Engineer: The target is a bacterial glyoxalase. Its site mixes hydrophobic side chains and exposed backbone with scattered charges, so a minibinder must cover the greasy parts without stranding the polar ones.

Target sequence: MASDDDRIVGLDHVQIPIPAGGEDAVRTFYGGLVGLTEVPKPAPLVVLGGCWFAGKGVALHFGVEEDFRPSLRAHVALLVDDLEGLRAKLDAAGVVTIDDPMPIGVRRFYTTDPMGNRLELVDVRDGGFTVR

Starting binder: MKIEDLSLDDGIVLNAKSLSNARIQIEEEDGEYIARVWAKLNGQSIILFLPASSSDDGKINAFSNFTIRSKKYSAKIYEEDGKFVISLEELK

Backbone model:
């Protein structure tokens, strides 16, 4: 029998809140610029609004939240295989890219999505135990 | 606790000719502060976040470096004469 430490085996998805009507902004930003692929929601959930996206080893569920307000601290960190290339793509599209305010030897930068949610982008080589 | 949203008429001074239409949201949780700024930079809408801290006298300071369209900036928020000042310096 596996120990309690072995029972969690991975991250299935992250729920990210958006305002009602934010779906097209999600598609433009996370689909068009970040490079995730929209995947269909199950039919019973379509009436709730929102949209789902997937990439290699990542799933983001953008859910409509009444009285939406971006979180002060909570955010997603995504691993990127060409960090400088993604930063240049966002920069050329007029998206603000923000320098790491607390350098800890991890190659990363921050941005905000169109709703104001913070997003952290981390060089895939620096993921995991390099964060202190 | 939450710090209120601020606008130009509610105690914000823009110390940068390139900024207009600014709104600041400063929030505190567990002794950590963050400032979010919605503004126009040379007519383009931007959203920034700036990590912030409070000095011993309760005044908020925030700063961040950012890049947009290959231009680099240093942004600061500080308090002066009872108002928040947003200053912006283009780097290089």
């Amino acid at each position: 029998m596996a120990s309690d430490d072995d029972r969690i085996v991975g991250l299935d998805h992250v729920q990210i809140p958006i305002p009602a009507g934010g779906e097209d902004a999600v598609r433009t930003f996370y689909g068009g610029l970040v490079g995730l692929t929209e995947v269909p929601k199950p039919a019973p959930l379509v009436v709730l609004g929102g949209c789902w996206f997937a990439g290699k080893g990542v799933a983001l569920h953008f859910g409509v939240e009444e009285d939406f307000r971006p979180s002060l601290r909570a955010h997603v960190a995504l691993l990127v295989d060409d960090l400088e290339g993604l930063r240049a793509k966002l920069d050329a599209a007029g998206v603000v890219t923000i320098d790491d305010p607390m350098p800890i030897g991890v190659r990363r930068f921050y941005t905000t999505d169109p709703m104001g949610n913070r997003l952290e982008l981390v060089d895939v080589r620096d993921g995991g135990f390099t964060v202190r | 606790m939450k710090i209120e949203d601020l606008s130009l008429d509610d105690g914000i001074v823009l110390n940068a000719k390139s900024l207009s239409n600014a709104r600041i949201q400063i929030e505190e949780e567990d002794g950590e502060y963050i400032a979010r700024v919605w503004a126009k930079l040379n007519g383009q809408s931007i959203i920034l976040f700036l990590p912030a801290s409070s000095s011993d006298d309760g005044k908020i300071n925030a700063f961040s470096n950012f890049t947009i369209r290959s231009k680099k900036y240093s942004a600061k928020i500080y308090e002066e004469d009872g108002k928040f000042v947003i200053s912006l310096e283009e780097l290089k």

Analyst: The structures here are all modelled, so every effect on binding is a prediction. Initially, binder residues 46 to 49 cover target Val96, Ile98, Tyr110, Thr112 and Arg118. Binder Asn65 and Thr67 pair backbones with target Asp99 and Thr97.

Engineer: Estimate whether Gln44→Trp with Phe49→Tyr improves, impairs or maintains binding.

Analyst: It likely impairs it severely. Gln44 originally hydrogen-bonds to the target's Gly94 backbone, and Phe49 rests against target Ile98, Tyr110, Thr112 and Arg118. The mutant has no reliable docked arrangement. A bulky indole or a buried hydroxyl could be responsible, but the two cannot be separated.

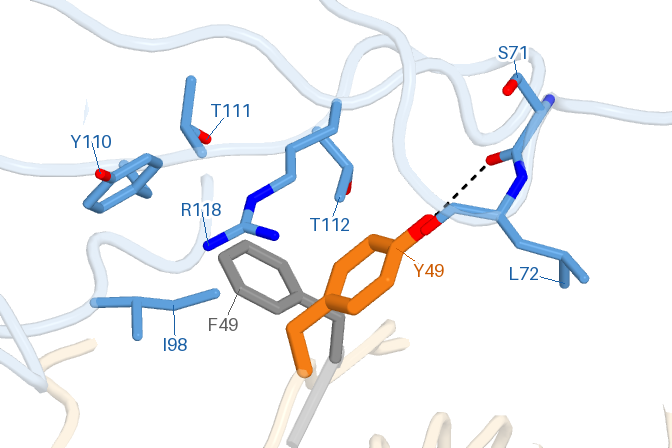
Phe49→Tyr near target Ile98, Tyr110, Thr112 and Arg118, with the old side chain gray, the new one orange and target residues blue. Here and below, any dashes link polar atoms that lie close in one sampled model; some don't hold up in repeat predictions, and the text doesn't count them.

Engineer: What's the likely effect of Phe49→Leu alone?

Analyst: Likely a loss in binding. Leucine still meets target Thr112 and Arg118 but gives up Ile98 and Tyr110. Hydrophobicity alone seems insufficient without the ring's breadth.

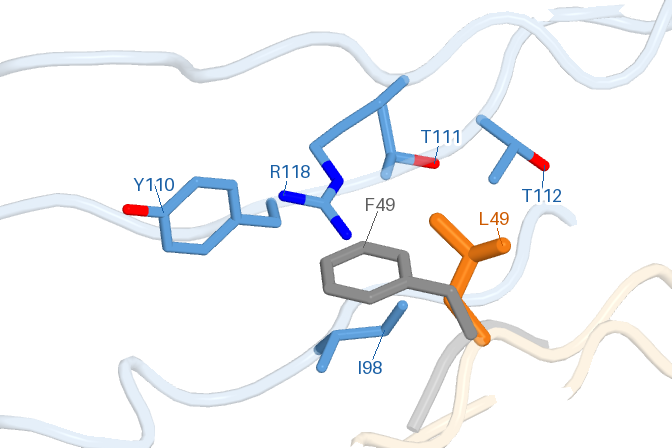
Phe49→Leu with target Ile98, Tyr110, Thr112 and Arg118.

Engineer: So if I introduce Glu32→Arg, does binding go down?

Analyst: No, it is predicted to hold steady. A salt bridge with target Arg73 becomes a pairing of like charges, but binder Glu29 takes up the bridge. Binder Gln25 also gains contact with target Leu72, and binder Arg36 bonds to the target's Gly116 backbone. These may compensate. The starting design remains the current lead.

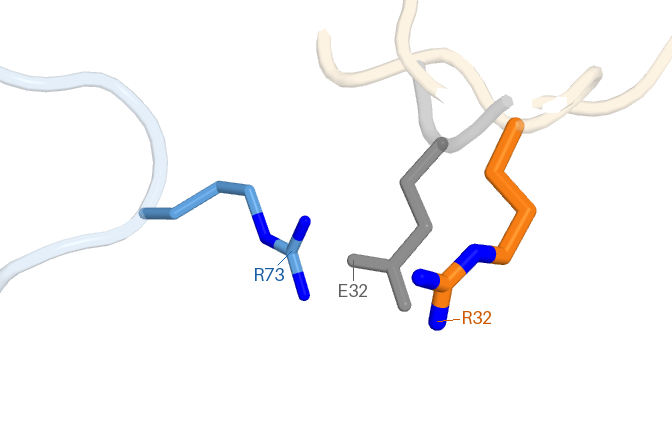
Glu32→Arg beside target Arg73.

Engineer: In the computational model, does Lys2→Met tighten or loosen the complex?

Analyst: Neither; modelled binding is about unchanged. Lysine lies against target Arg69 despite their shared positive charge, while methionine only grazes it. Lost repulsion may offset lost packing.

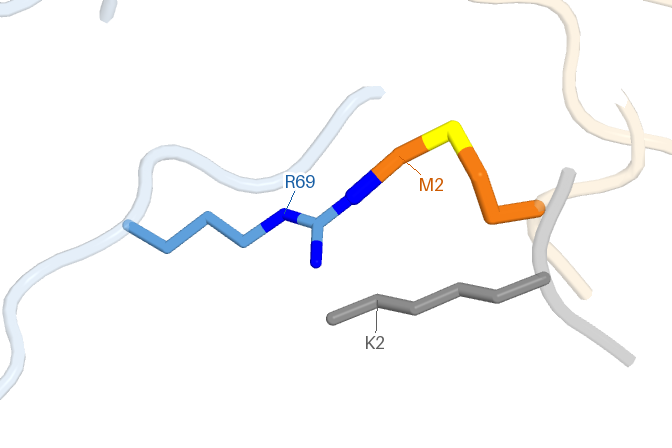
Lys2→Met beside target Arg69.

Engineer: Does Glu29→Gln favour binding or disfavour it?

Analyst: Neither, the prediction suggests. Glutamate hardly reaches target Arg73, and the neutral amide settles against it without evident benefit.

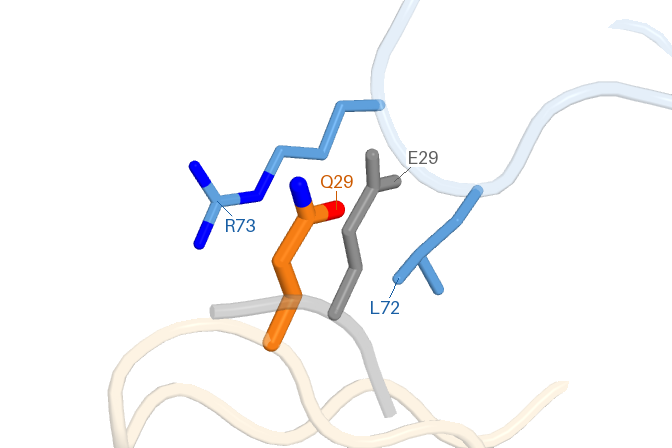
Glu29→Gln with target Leu72 and Arg73.

Engineer: How would you estimate Gln25→Arg together with Ile68→His?

Analyst: It likely improves binding, and this mutant becomes the current lead. Gln25 skims target Arg69, whereas Arg25 packs against it despite the like charge. His68 keeps isoleucine's contacts with target Gly94 and Val96 and adds a hydrogen bond to the Gly94 backbone.

Elsewhere, binder Glu32 gains packing on target Arg73, binder Gln44 loses its bond to Gly94, and the binder's own Arg69 loses its backbone pairing with target Asp91. A ring that both packs and hydrogen-bonds plausibly suits this spot, but neither mutation can be credited alone.

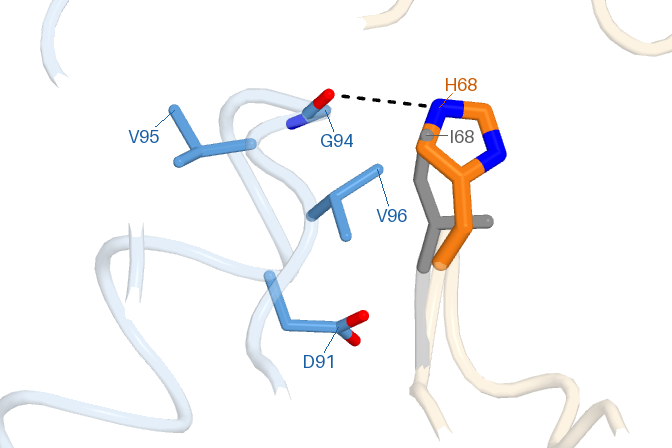
Ile68→His with target Asp91, Gly94, Val95 and Val96.

Engineer: What effect is expected from Thr67→Leu?

Analyst: Likely a large loss in binding. Thr67 pairs its backbone with target Thr97, and with leucine the model finds no dependable placement for the binder. Leucine has the same backbone groups, so I infer that threonine's small size, hydroxyl or preference for strands supports the pairing.

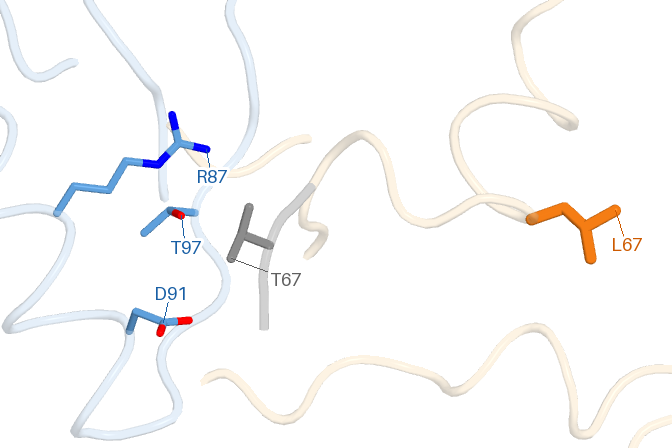
Thr67→Leu laid onto the earlier design's pose, with target Arg87, Asp91 and Thr97.

Engineer: If I introduce Glu29→Asp, does binding drop?

Analyst: No, it should hold steady, by prediction. Glutamate brushes target Leu72 and Arg73; the shorter aspartate packs against Leu72, while binder Glu27 loses its salt bridge to target Arg69. Position 29 appears tolerant of these polar swaps.

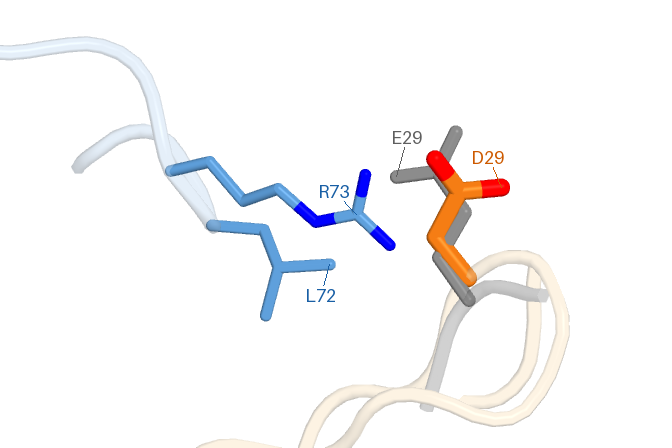
Glu29→Asp with target Leu72 and Arg73.

Engineer: Does Leu50→Phe tighten or loosen the modelled complex?

Analyst: It tightens the modelled complex and joins the current lead. Neither side chain has a lasting target contact, so direct contacts don't explain it. Binder Asp5 replaces Glu27 in bridging to target Arg69. Binder Ile34 gains packing on target Arg73 as Glu32 loses it, and binder Arg36 gains packing on target Leu72. The larger ring may adjust the binder's own fold.

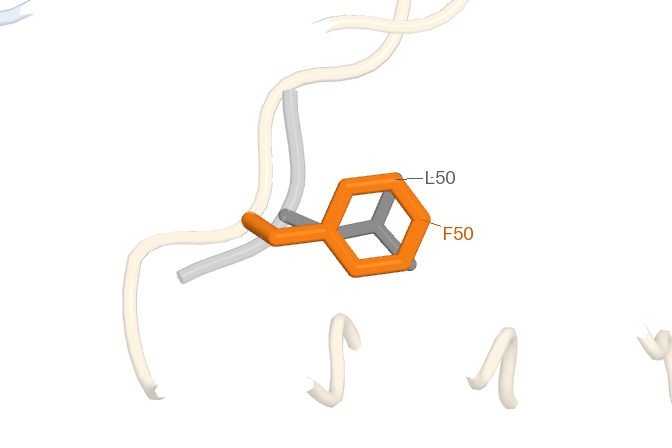
Leu50→Phe, with no target residue near enough to draw.

Engineer: Is Phe49→Pro favourable or unfavourable?

Analyst: It is predicted to disfavour binding. Proline keeps target Ile98 and Thr112 but misses Tyr110 and Arg118. Binder Pro51 and Ala52 also lose target Ile98 and Pro101 respectively, and binder Arg36 loses its bond to the target's Ser71 backbone. Proline may distort the strand, though like leucine it also simply covers less surface.

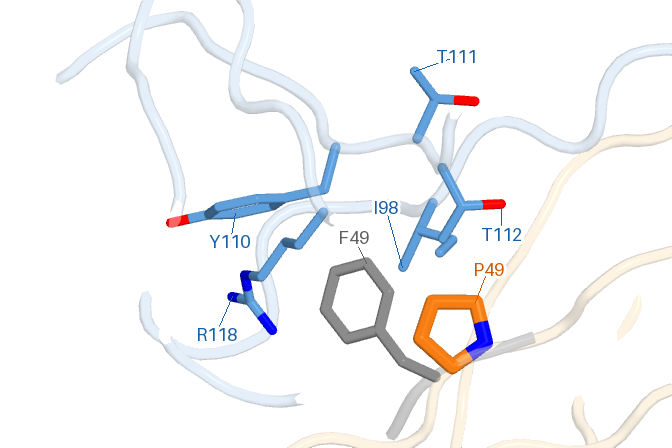
Phe49→Pro with target Ile98, Tyr110, Thr112 and Arg118.

Engineer: Estimate what Arg36→Asn does to binding.

Analyst: It likely maintains it. Arginine hydrogen-bonds to the backbones of target Ser71 and Gly116 and leans on Leu72. Asparagine keeps only the Leu72 contact, so those bonds seem to bring arginine little net benefit.

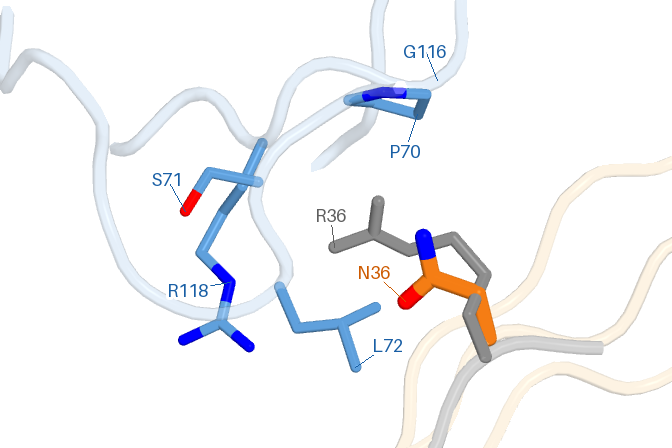
Arg36→Asn with target Ser71, Leu72, Gly116 and Arg118.

Engineer: And the likely effect of Arg36→Gln?

Analyst: Likely a gain in binding, so it enters the current lead. Glutamine gives up target Ser71 but keeps both the Leu72 packing and the Gly116 bond. Binder Trp38 now meets target Met115 and Gly116, although binder Glu32 loses its bridge to target Arg73.

One methylene longer than asparagine, glutamine may be just long enough to reach Gly116, without arginine's bulk or its positive charge near target Arg118.

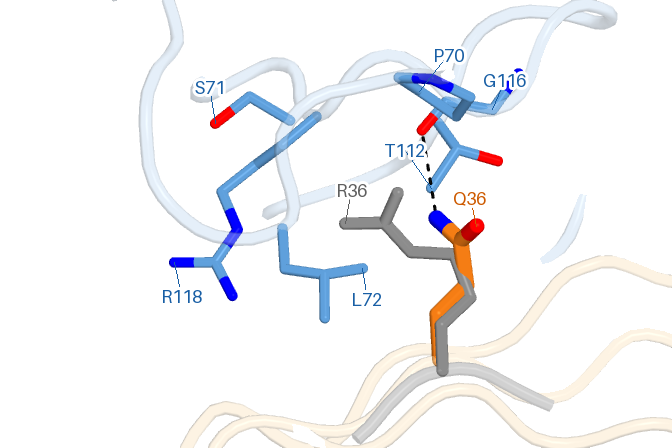
Arg36→Gln with target Ser71, Leu72, Gly116 and Arg118.

Engineer: So if I introduce Phe66→Tyr and Arg69→Trp in the binder, does binding go down?

Analyst: Yes, predicted binding drops sharply. Yet Tyr66 still covers target Val96 and Ile98, and Trp69 keeps the backbone bond to target Asp91 and the contact with Gly94. The losses lie elsewhere: binder Ile47, Pro51 and Ala52 leave target Pro114, Ile98 and Pro101 respectively. The added bulk may shift the binder, but the local contacts don't explain the drop or single out either mutation.

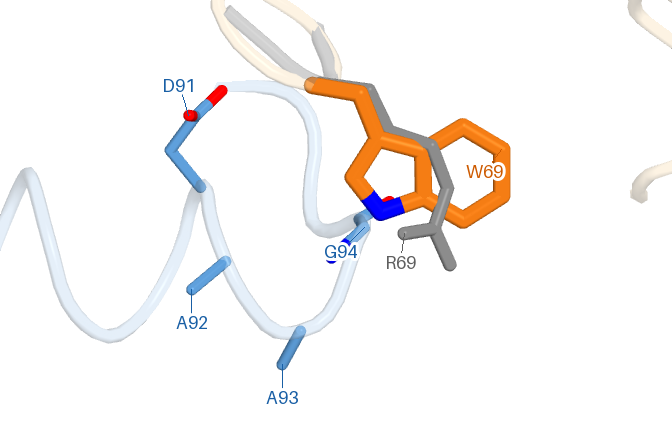
Binder Arg69→Trp with target Asp91, Ala92, Ala93 and Gly94.

Engineer: In the model, do Ile34→Val and Pro51→Leu together tighten or loosen the complex?

Analyst: Neither; computed binding stays about level. Valine preserves the contacts with target Leu72 and Arg73, while Leu51 trades target Ile98 and Pro101 for Met102. Binder Ile47 and Ala52 again lose target Pro114 and Pro101, so those losses alone probably don't account for the previous mutant's drop.

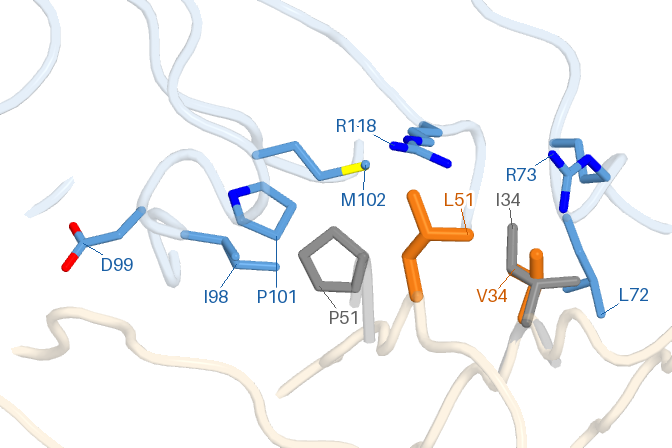
Ile34→Val and Pro51→Leu with target Leu72, Arg73, Ile98, Pro101 and Met102.

Engineer: Does Ala52→Pro favour binding or disfavour it?

Analyst: Neither, as far as the prediction goes. Alanine touches target Pro101, whereas proline only skims target Arg73. Binder Phe49 loses target Thr112 and binder Pro51 loses target Ile98. The contacts don't explain why this costs so little.

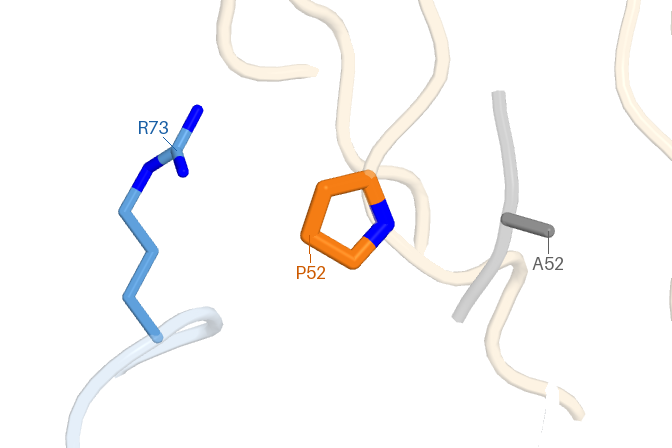
Ala52→Pro near target Arg73, with the old binder laid onto the new pose.

Engineer: Would Ser7→Glu with Ser70→Gly improve, impair or maintain binding?

Analyst: It likely maintains it. Position 7 makes no persistent target contact either way. Ser70 bonds to target Asp91 through both backbone and hydroxyl, and glycine keeps only the backbone bond. The hydroxyl seems dispensable, at least in this pairing.

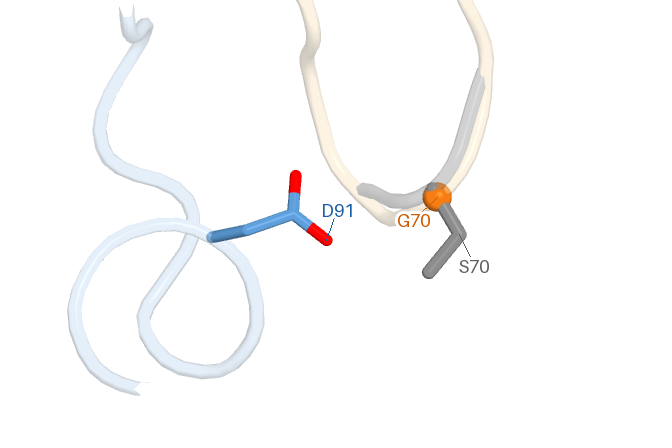
Ser70→Gly beside target Asp91.

Engineer: Which design comes out best overall?

Analyst: The one carrying Gln25→Arg, Leu50→Phe, Arg36→Gln and Ile68→His. It is predicted to bind far better than the start, with a confidently modelled interface.

Final binder: MKIEDLSLDDGIVLNAKSLSNARIRIEEEDGEYIAQVWAKLNGQSIILFFPASSSDDGKINAFSNFTHRSKKYSAKIYEEDGKFVISLEELK

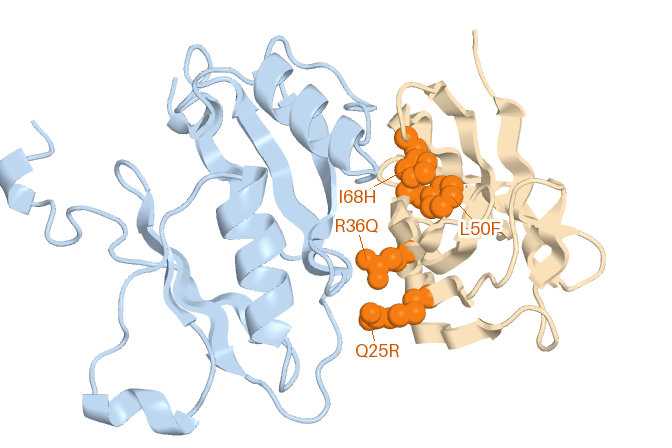
The whole final complex, with the target pale blue, the binder pale orange and side chains that differ from the start as orange spheres.

Engineer: What does this target want from a binder?

Analyst: The predictions favour a hydrophobic centre beside a paired strand. Keep phenylalanine at binder position 49, spanning target Ile98, Tyr110, Thr112 and Arg118, with Ile46, Ile47, Leu48 and Phe66 covering the surrounding surface. Keep Asn65 and Thr67 paired with target Asp99 and Thr97, and the backbone at binder positions 69 and 70 bonded to target Asp91.

Around that centre, they favour side chains that both pack and bond to exposed target backbone: Gln36 at Gly116, and His68 at Gly94, the latter supported only together with Arg25. Phenylalanine is preferred to leucine at position 50, apparently indirectly.

They disfavour leucine or proline at 49, leucine at 67, and the combinations Trp44 with Tyr49 and Tyr66 with Trp69. Changing charge at binder positions 2, 29 or 32, near target Arg69 and Arg73, makes little predicted difference.